# Mutating a minibinder against a rust fungus integrase domain protein

The target is an integrase catalytic domain-containing protein from Austropuccinia psidii MF-1.

Target sequence: MYGLLQHIEEPKHPWETIIMDWVTGLVLGGKENNNACLIIVDWFSKSMRCLPCHKEDTAMDTALLFWNNIISTCGVPKIIISDRDPKFTSEFWTKFYDMLGTKLAFSTA

Starting binder: GLEELRERYDDLMTDYVGAKKVIARKSKNPDLKEFVDIVRQIAKQLGEDIVEVKAMIEEAEKEEAAQ

Structure prediction before any mutation:
Amino acid sequence: MYGLLQHIEEPKHPWETIIMDWVTGLVLGGKENNNACLIIVDWFSKSMRCLPCHKEDTAMDTALLFWNNIISTCGVPKIIISDRDPKFTSEFWTKFYDMLGTKLAFSTA
Amino acid sequence: GLEELRERYDDLMTDYVGAKKVIARKSKNPDLKEFVDIVRQIAKQLGEDIVEVKAMIEEAEKEEAAQ
């Protein structure tokens, strides 16, 4: 992850380049019994959002979560940096962001 | 290889079914019209990929059987 960041130009605007990570094994509670969190970091501002979710969520569920919480308020990012979790490398996820014009950058395995 | 093609077919089918379920659940919500329209386009592409991969599997099975 950190080595990859040295090859990406610093963004000039907030929410242009984001780092995405998926954390499981949490007990977040609430009526939805959330047990995972989608972590979104804006590279420009270092602002972080934790979007409660479930470890069973599919790529489609995660795309909807991102749509509702990030795209709707901050716009479509130019670059998303993530690891190679199967959720972030699925056919759906790749096609979704290709249609939006977002570049997916993956850490080395 | 043939096993890799079969695995990809299963993954595509999983995504395709998931996409169809999201469309069914969210198509009546006007706040999500743009999102659902995108998912519909992706479902179409996934369906096209499924047809293509199935053809590749069938061709590979013919070649394996001919040996």
């Amino acid at each position: 992850m950190y080595g990859l960041l040295q090859h990406i130009e610093e963004p000039k605007h907030p929410w242009e380049t984001i780092i995405m990570d998926w954390v499981t094994g949490l007990v977040l509670g609430g009526k939805e019994n959330n047990n995972a969190c989608l972590i979104i970091v804006d590279w420009f501002s270092k602002s972080m959002r934790c979007l409660p979710c479930h470890k069973e969520d599919t790529a489609m569920d995660t795309a909807l979560l991102f749509w509702n919480n990030i795209i709707s308020t901050c716009g479509v990012p130019k670059i998303i940096i993530s690891d190679r979790d199967p959720k972030f490398t699925s056919e759906f996820w790749t096609k979704f962001y290709d249609m939006l014009g977002t570049k997916l950058a993956f850490s080395t395995a | 290889g043939l096993e890799e093609l079969r695995e990809r077919y299963d993954d595509l089918m999983t995504d395709y079914v998931g996409a169809k379920k999201v469309i069914a659940r969210k198509s009546k919500n006007p706040d999500l019209k743009e999102f659902v329209d995108i998912v519909r386009q992706i479902a179409k592409q996934l369906g096209e990929d499924i047809v293509e991969v199935k053809a590749m599997i069938e061709e590979a099975e013919k070649e394996e059987a001919a040996q």

Nothing here has been assayed; every structure and every effect on binding is a computed prediction.

## 1. Arg8Glu, Gln41Asp

The thing to know about Arg8Glu with Gln41Asp is that it weakens the predicted interaction. In the starting binder, Arg8 on helix 1 makes a salt bridge to target Glu91, and Gln41 on helix 2 rests against target Met99. The mutant cannot be placed reliably; plausibly, Glu8 turns attraction into repulsion.

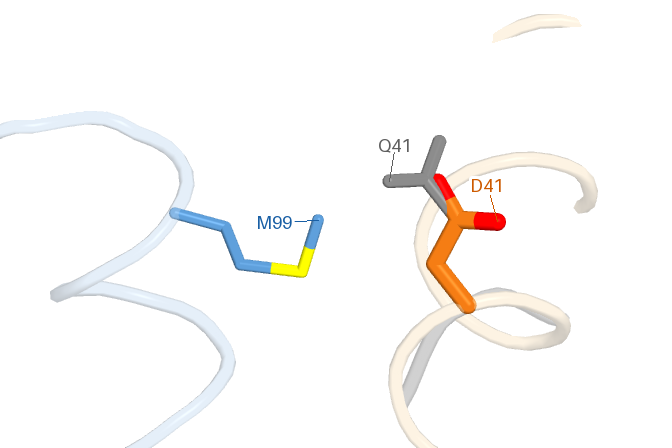
Gln41Asp beside target Met99, with the old side chain gray, the new one orange and target residues blue. Throughout, dashed lines are the polar contacts of just the one model drawn; the text goes by what most predictions agree on, which may be fewer bonds.

## 2. Lys26Arg, Gln45Lys

The Lys26Arg, Gln45Lys mutant looks, computationally, like a worse binder than the starting design. Lys26 only grazes target Leu64, while Gln45 lies against target Lys95. The new binding mode is uncertain, but Lys45 could bring two positive charges together.

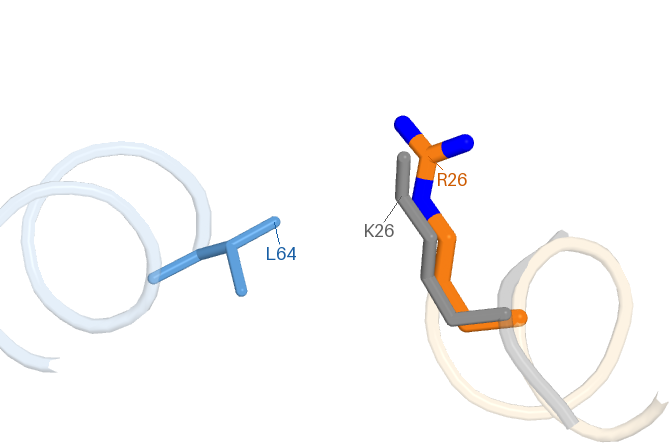
Lys26Arg near target Leu64, overlaid on the earlier design's pose.

## 3. Arg8Lys, Ile38Asn

In silico, Arg8Lys with Ile38Asn should lower affinity. No dependable complex emerges. Lysine keeps the charge with less reach, and polar asparagine probably suits target Trp67 and Phe96 less well than the isoleucine that packed there.

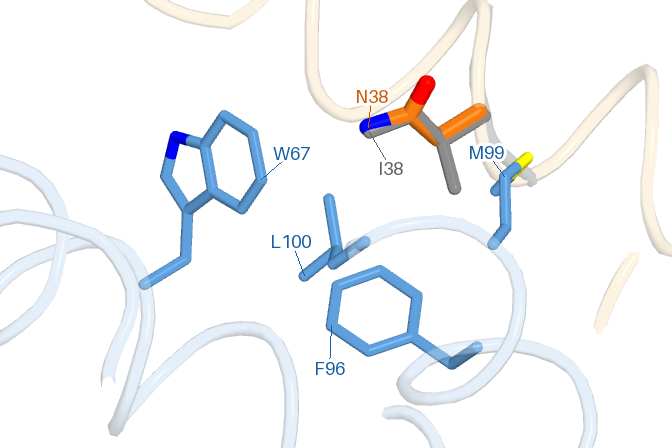
Ile38Asn with target Trp67, Phe96, Met99 and Leu100.

## 4. Ala19Ile, Phe35Leu, Ile38Trp

If Ala19Ile, Phe35Leu and Ile38Trp are introduced, the target is predicted to find the binder a much looser partner. Ala19 skims target Met60, while Phe35 sits among target Ala63, Leu64, Trp67 and Phe96. Shrinking that ring while enlarging the other two side chains may spoil the fit, though the mutant's placement is unresolved.

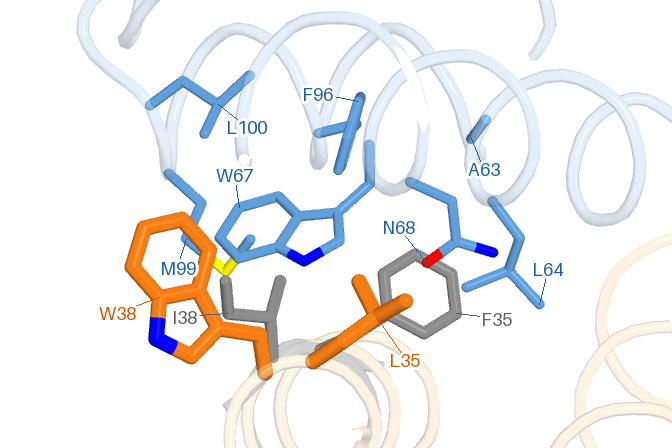
Phe35Leu and Ile38Trp with target residues including Leu64, Trp67 and Phe96.

## 5. Asp15Tyr, Leu46Glu

Predicted binding after Asp15Tyr and Leu46Glu is sharply reduced. Asp15 hydrogen-bonds to the backbone of target Glu91 and Phe92, a job tyrosine is probably too large for. Leu46 lies against target Lys95, where glutamate might have paired, but the mutant finds no convincing position. The starting design stays.

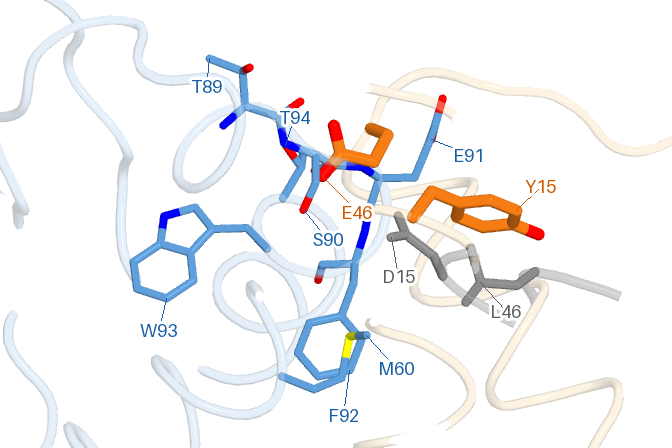
Asp15Tyr and Leu46Glu, overlaid on the earlier pose, with target residues including Glu91 and Phe92.

## 6. Pro30Glu, Ile38Leu, Gln45Met

The Pro30Glu, Ile38Leu, Gln45Met mutant is a keeper, predicted to bind far better. Binder loop position 30 has no consistent target contact before or after. Leu38 keeps target Trp67 and Phe96, Met45 keeps target Lys95, and both now reach target Met99, so the gain may come from covering that methionine with nonpolar side chains.

Binder Arg8 and Leu46 also settle against target Glu91, although Arg8 nears the like-charged target Lys95 and binder Phe35 loses target Phe96. All three mutations carry forward in the best design so far.

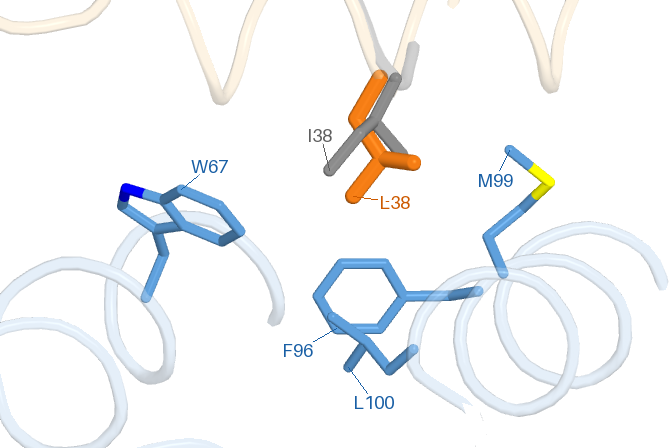
Ile38Leu with target Trp67, Phe96, Met99 and Leu100.

## 7. Arg8Glu, Leu38Ile

The main point about Arg8Glu with Leu38Ile is that it greatly weakens the modelled interaction. Ile38 touches the same target residues as leucine, whereas Glu8 loses the salt bridge and all lasting contact. Binder Leu46 also leaves target Glu91. Charge reversal is the likelier cause, though it is not isolated.

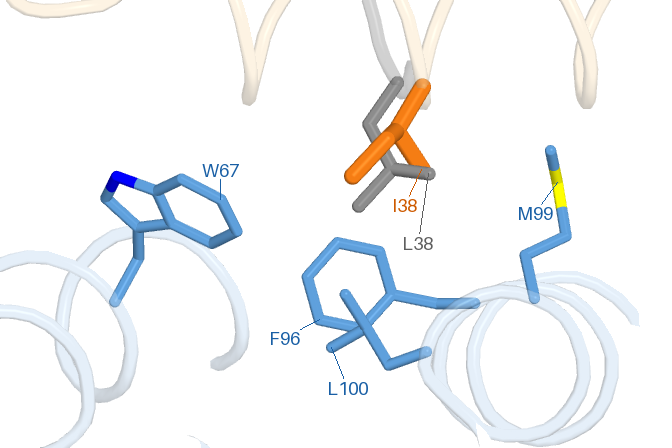
Leu38Ile with target Trp67, Phe96, Met99 and Leu100.

## 8. Leu38Ile, Met45Gln

The Leu38Ile, Met45Gln mutant looks like a far worse binder in the prediction. Ile38 still reaches target Met99, but Gln45 does not, and binder Arg8 and Leu46 lose their packing against target Glu91. Only Pro30Glu remains from mutant 6, so that gain evidently needs Leu38, Met45 or both.

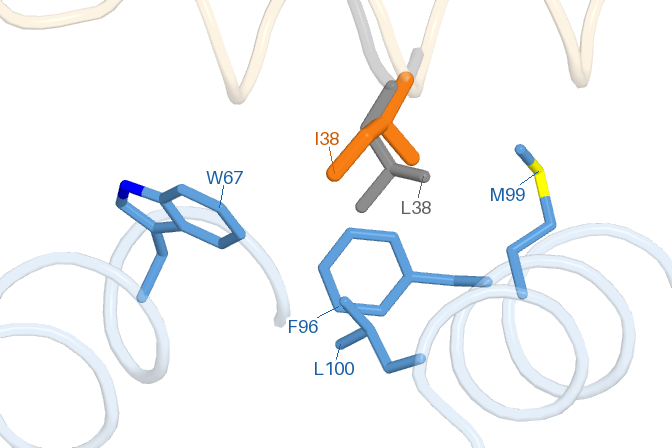
The Leu38Ile reversion beside target Trp67, Phe96, Met99 and Leu100.

## 9. Leu32Pro, Val39Ile, Leu46Met

In silico, Leu32Pro, Val39Ile and Leu46Met together should lower affinity substantially. The binder shifts: loop position 32 trades target Leu64 for Trp67, Ile39 adds target Phe96 to Phe92, and Met46 keeps target Lys95 but loses Glu91. Proline's constrained backbone or the extra bulk at 39 may displace the helices.

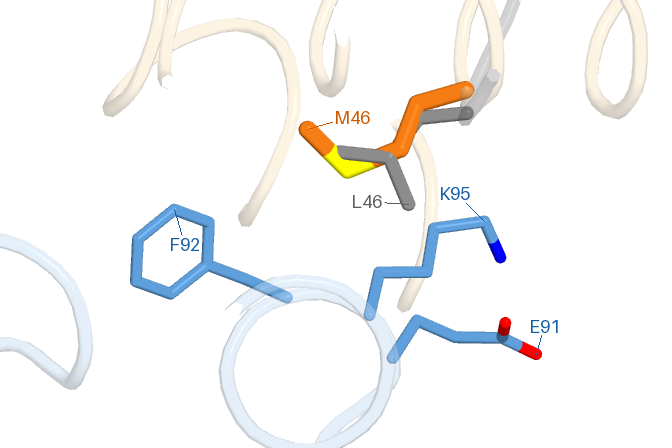
Leu46Met with target Glu91, Phe92 and Lys95.

## 10. Arg8Lys, Val39Ile, Gln41Ala

With Arg8Lys, Val39Ile and Gln41Ala built in, the target is expected to find a much looser partner. Ile39 and Ala41 keep their contacts with target Phe92 and Met99, respectively, but Lys8 only brushes target Glu91. The lost salt bridge suggests that arginine's length and forked tip matter beyond its charge.

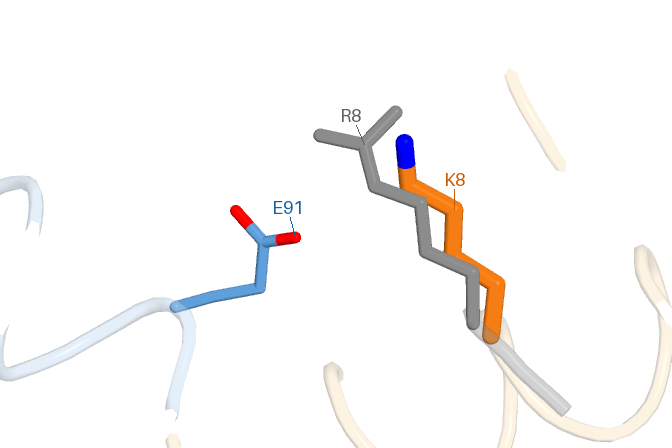
Arg8Lys beside target Glu91.

## 11. Asp15Ala, Leu32Gln, Phe35Trp

Computed binding after Asp15Ala, Leu32Gln and Phe35Trp falls steeply. No reliable complex forms, and each mutation is suspect. Alanine cannot make Asp15's hydrogen bonds, glutamine puts a polar group where leucine met target Leu64, and tryptophan may overfill Phe35's site.

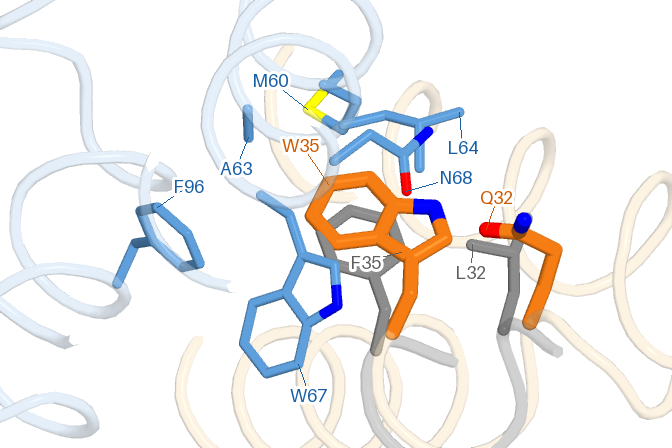
Phe35Trp and Leu32Gln, overlaid on the earlier pose, with target residues including Leu64 and Trp67.

## 12. Asp15Glu, Glu34Asp, Leu38Glu

The Asp15Glu, Glu34Asp, Leu38Glu mutant is one to drop, predicted to bind far worse. Its position is uncertain. Glu38 would put a charge against target Trp67, Phe96 and Met99; Glu15 may overshoot the target backbone, and Asp34 offers less chain to lay against Trp67.

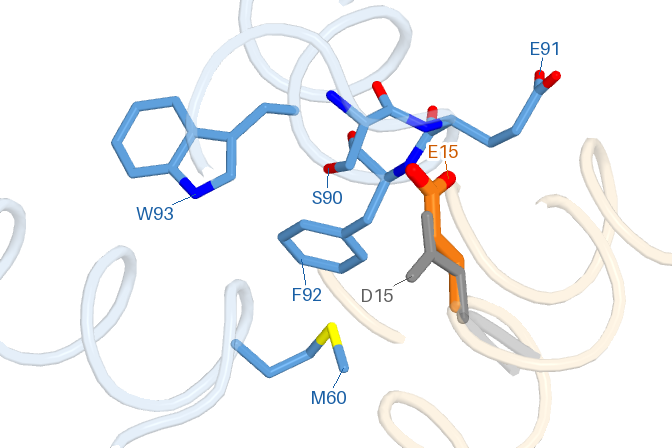
Asp15Glu, overlaid on the earlier pose, with target residues including Ser90, Glu91 and Phe92.

## 13. Asp11Asn, Val22Phe

What matters about Asp11Asn with Val22Phe is that it strengthens the predicted interaction. On helix 1, valine touched target Met60; Phe22 spans Met60 and Leu64, and binder Phe35 regains target Phe96. The ring probably covers more hydrophobic surface. Position 11 only skims target Glu91 either way, but removing its charge could ease repulsion. Both mutations join the best design so far.

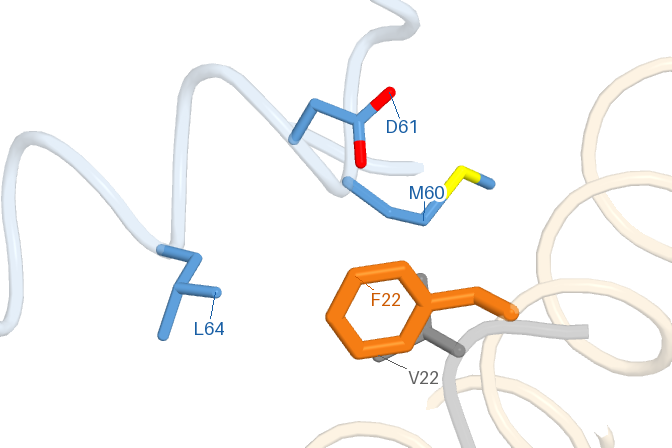
Val22Phe with target Met60, Asp61 and Leu64.

## 14. Leu12Ala, Leu32Val, Glu34Lys

The Leu12Ala, Leu32Val, Glu34Lys mutant looks like a worse binder in the model. Val32 and Lys34 still meet target Leu64 and Trp67, respectively, but Ala12 hardly reaches target Glu91, where leucine packed. Binder Arg8 loses its salt bridge and Met45 leaves target Met99. Leu12 may help hold Arg8 in place.

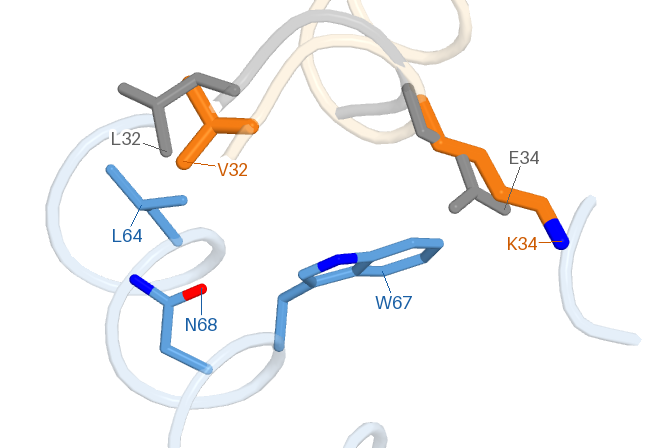
Leu32Val and Glu34Lys with target Leu64, Trp67 and Asn68.

## 15. Ala19Arg, Leu32Arg, Val39Leu

In silico, Ala19Arg, Leu32Arg and Val39Leu should cut affinity severely. The mutant has no trustworthy placement. The arginines would bring long, charged side chains beside hydrophobic target Met60 and Leu64, and Leu39 may crowd target Phe92.

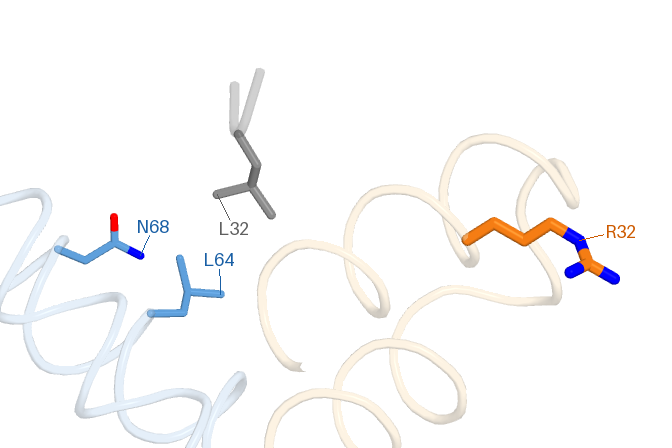
Leu32Arg near target Leu64 and Asn68, overlaid on the earlier pose.

## 16. Glu34Met, Phe35Arg, Met45Tyr

If Glu34Met, Phe35Arg and Met45Tyr go in, the target should, by prediction, find a far looser partner. The complex is poorly defined. Arg35 is the obvious suspect, replacing a ring amid hydrophobic target residues with a charge. The effects of Met34 beside target Trp67 and Tyr45 beside target Lys95 and Met99 cannot be separated out.

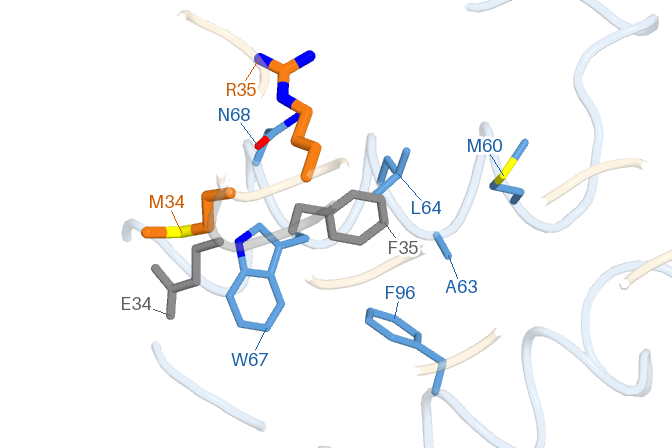
Phe35Arg and Glu34Met with target residues including Leu64, Trp67 and Phe96.

## What this target wants

The overall best is mutant 13, carrying Asp11Asn, Val22Phe, Pro30Glu, Ile38Leu and Gln45Met. It has a confidently modelled interface and is predicted to bind far better than the starting design.

Final binder: GLEELRERYDNLMTDYVGAKKFIARKSKNEDLKEFVDLVRQIAKMLGEDIVEVKAMIEEAEKEEAAQ

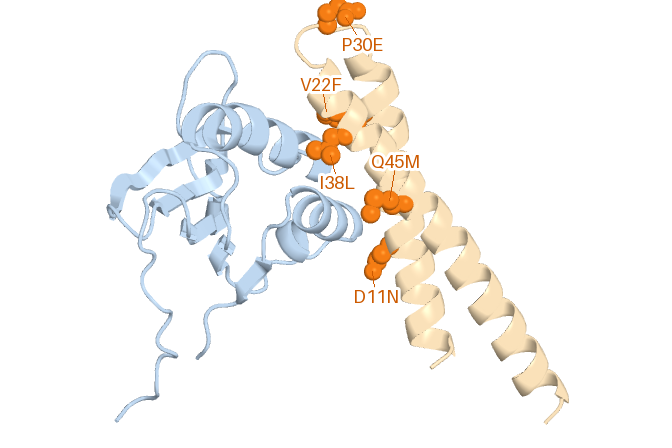
The final complex, with the target pale blue, the binder pale orange and the mutated side chains as orange spheres.

The predictions favor nonpolar cover over the target's helical patch of Met60, Leu64, Trp67, Phe92, Phe96 and Met99. The binder supplies aromatic rings at 22 and 35, aliphatic side chains at Leu32, Leu38, Val39 and the unvaried Ile42, and a flexible methionine at 45.

Around target Glu91, they favor precise polar geometry: binder Arg8 for the salt bridge and Asp15 for backbone hydrogen bonds, with Leu12 and Leu46 packing alongside. Binder Arg25 and Asp49, neither varied, pair with target Asp61 and Lys95, respectively.

The predictions argue against replacing binder Arg8 or Asp15, even conservatively, enlarging Val39, resizing Phe35, or putting polar or charged groups at 32, 35 or 38. Since every mutant combines mutations, these preferences remain inferences.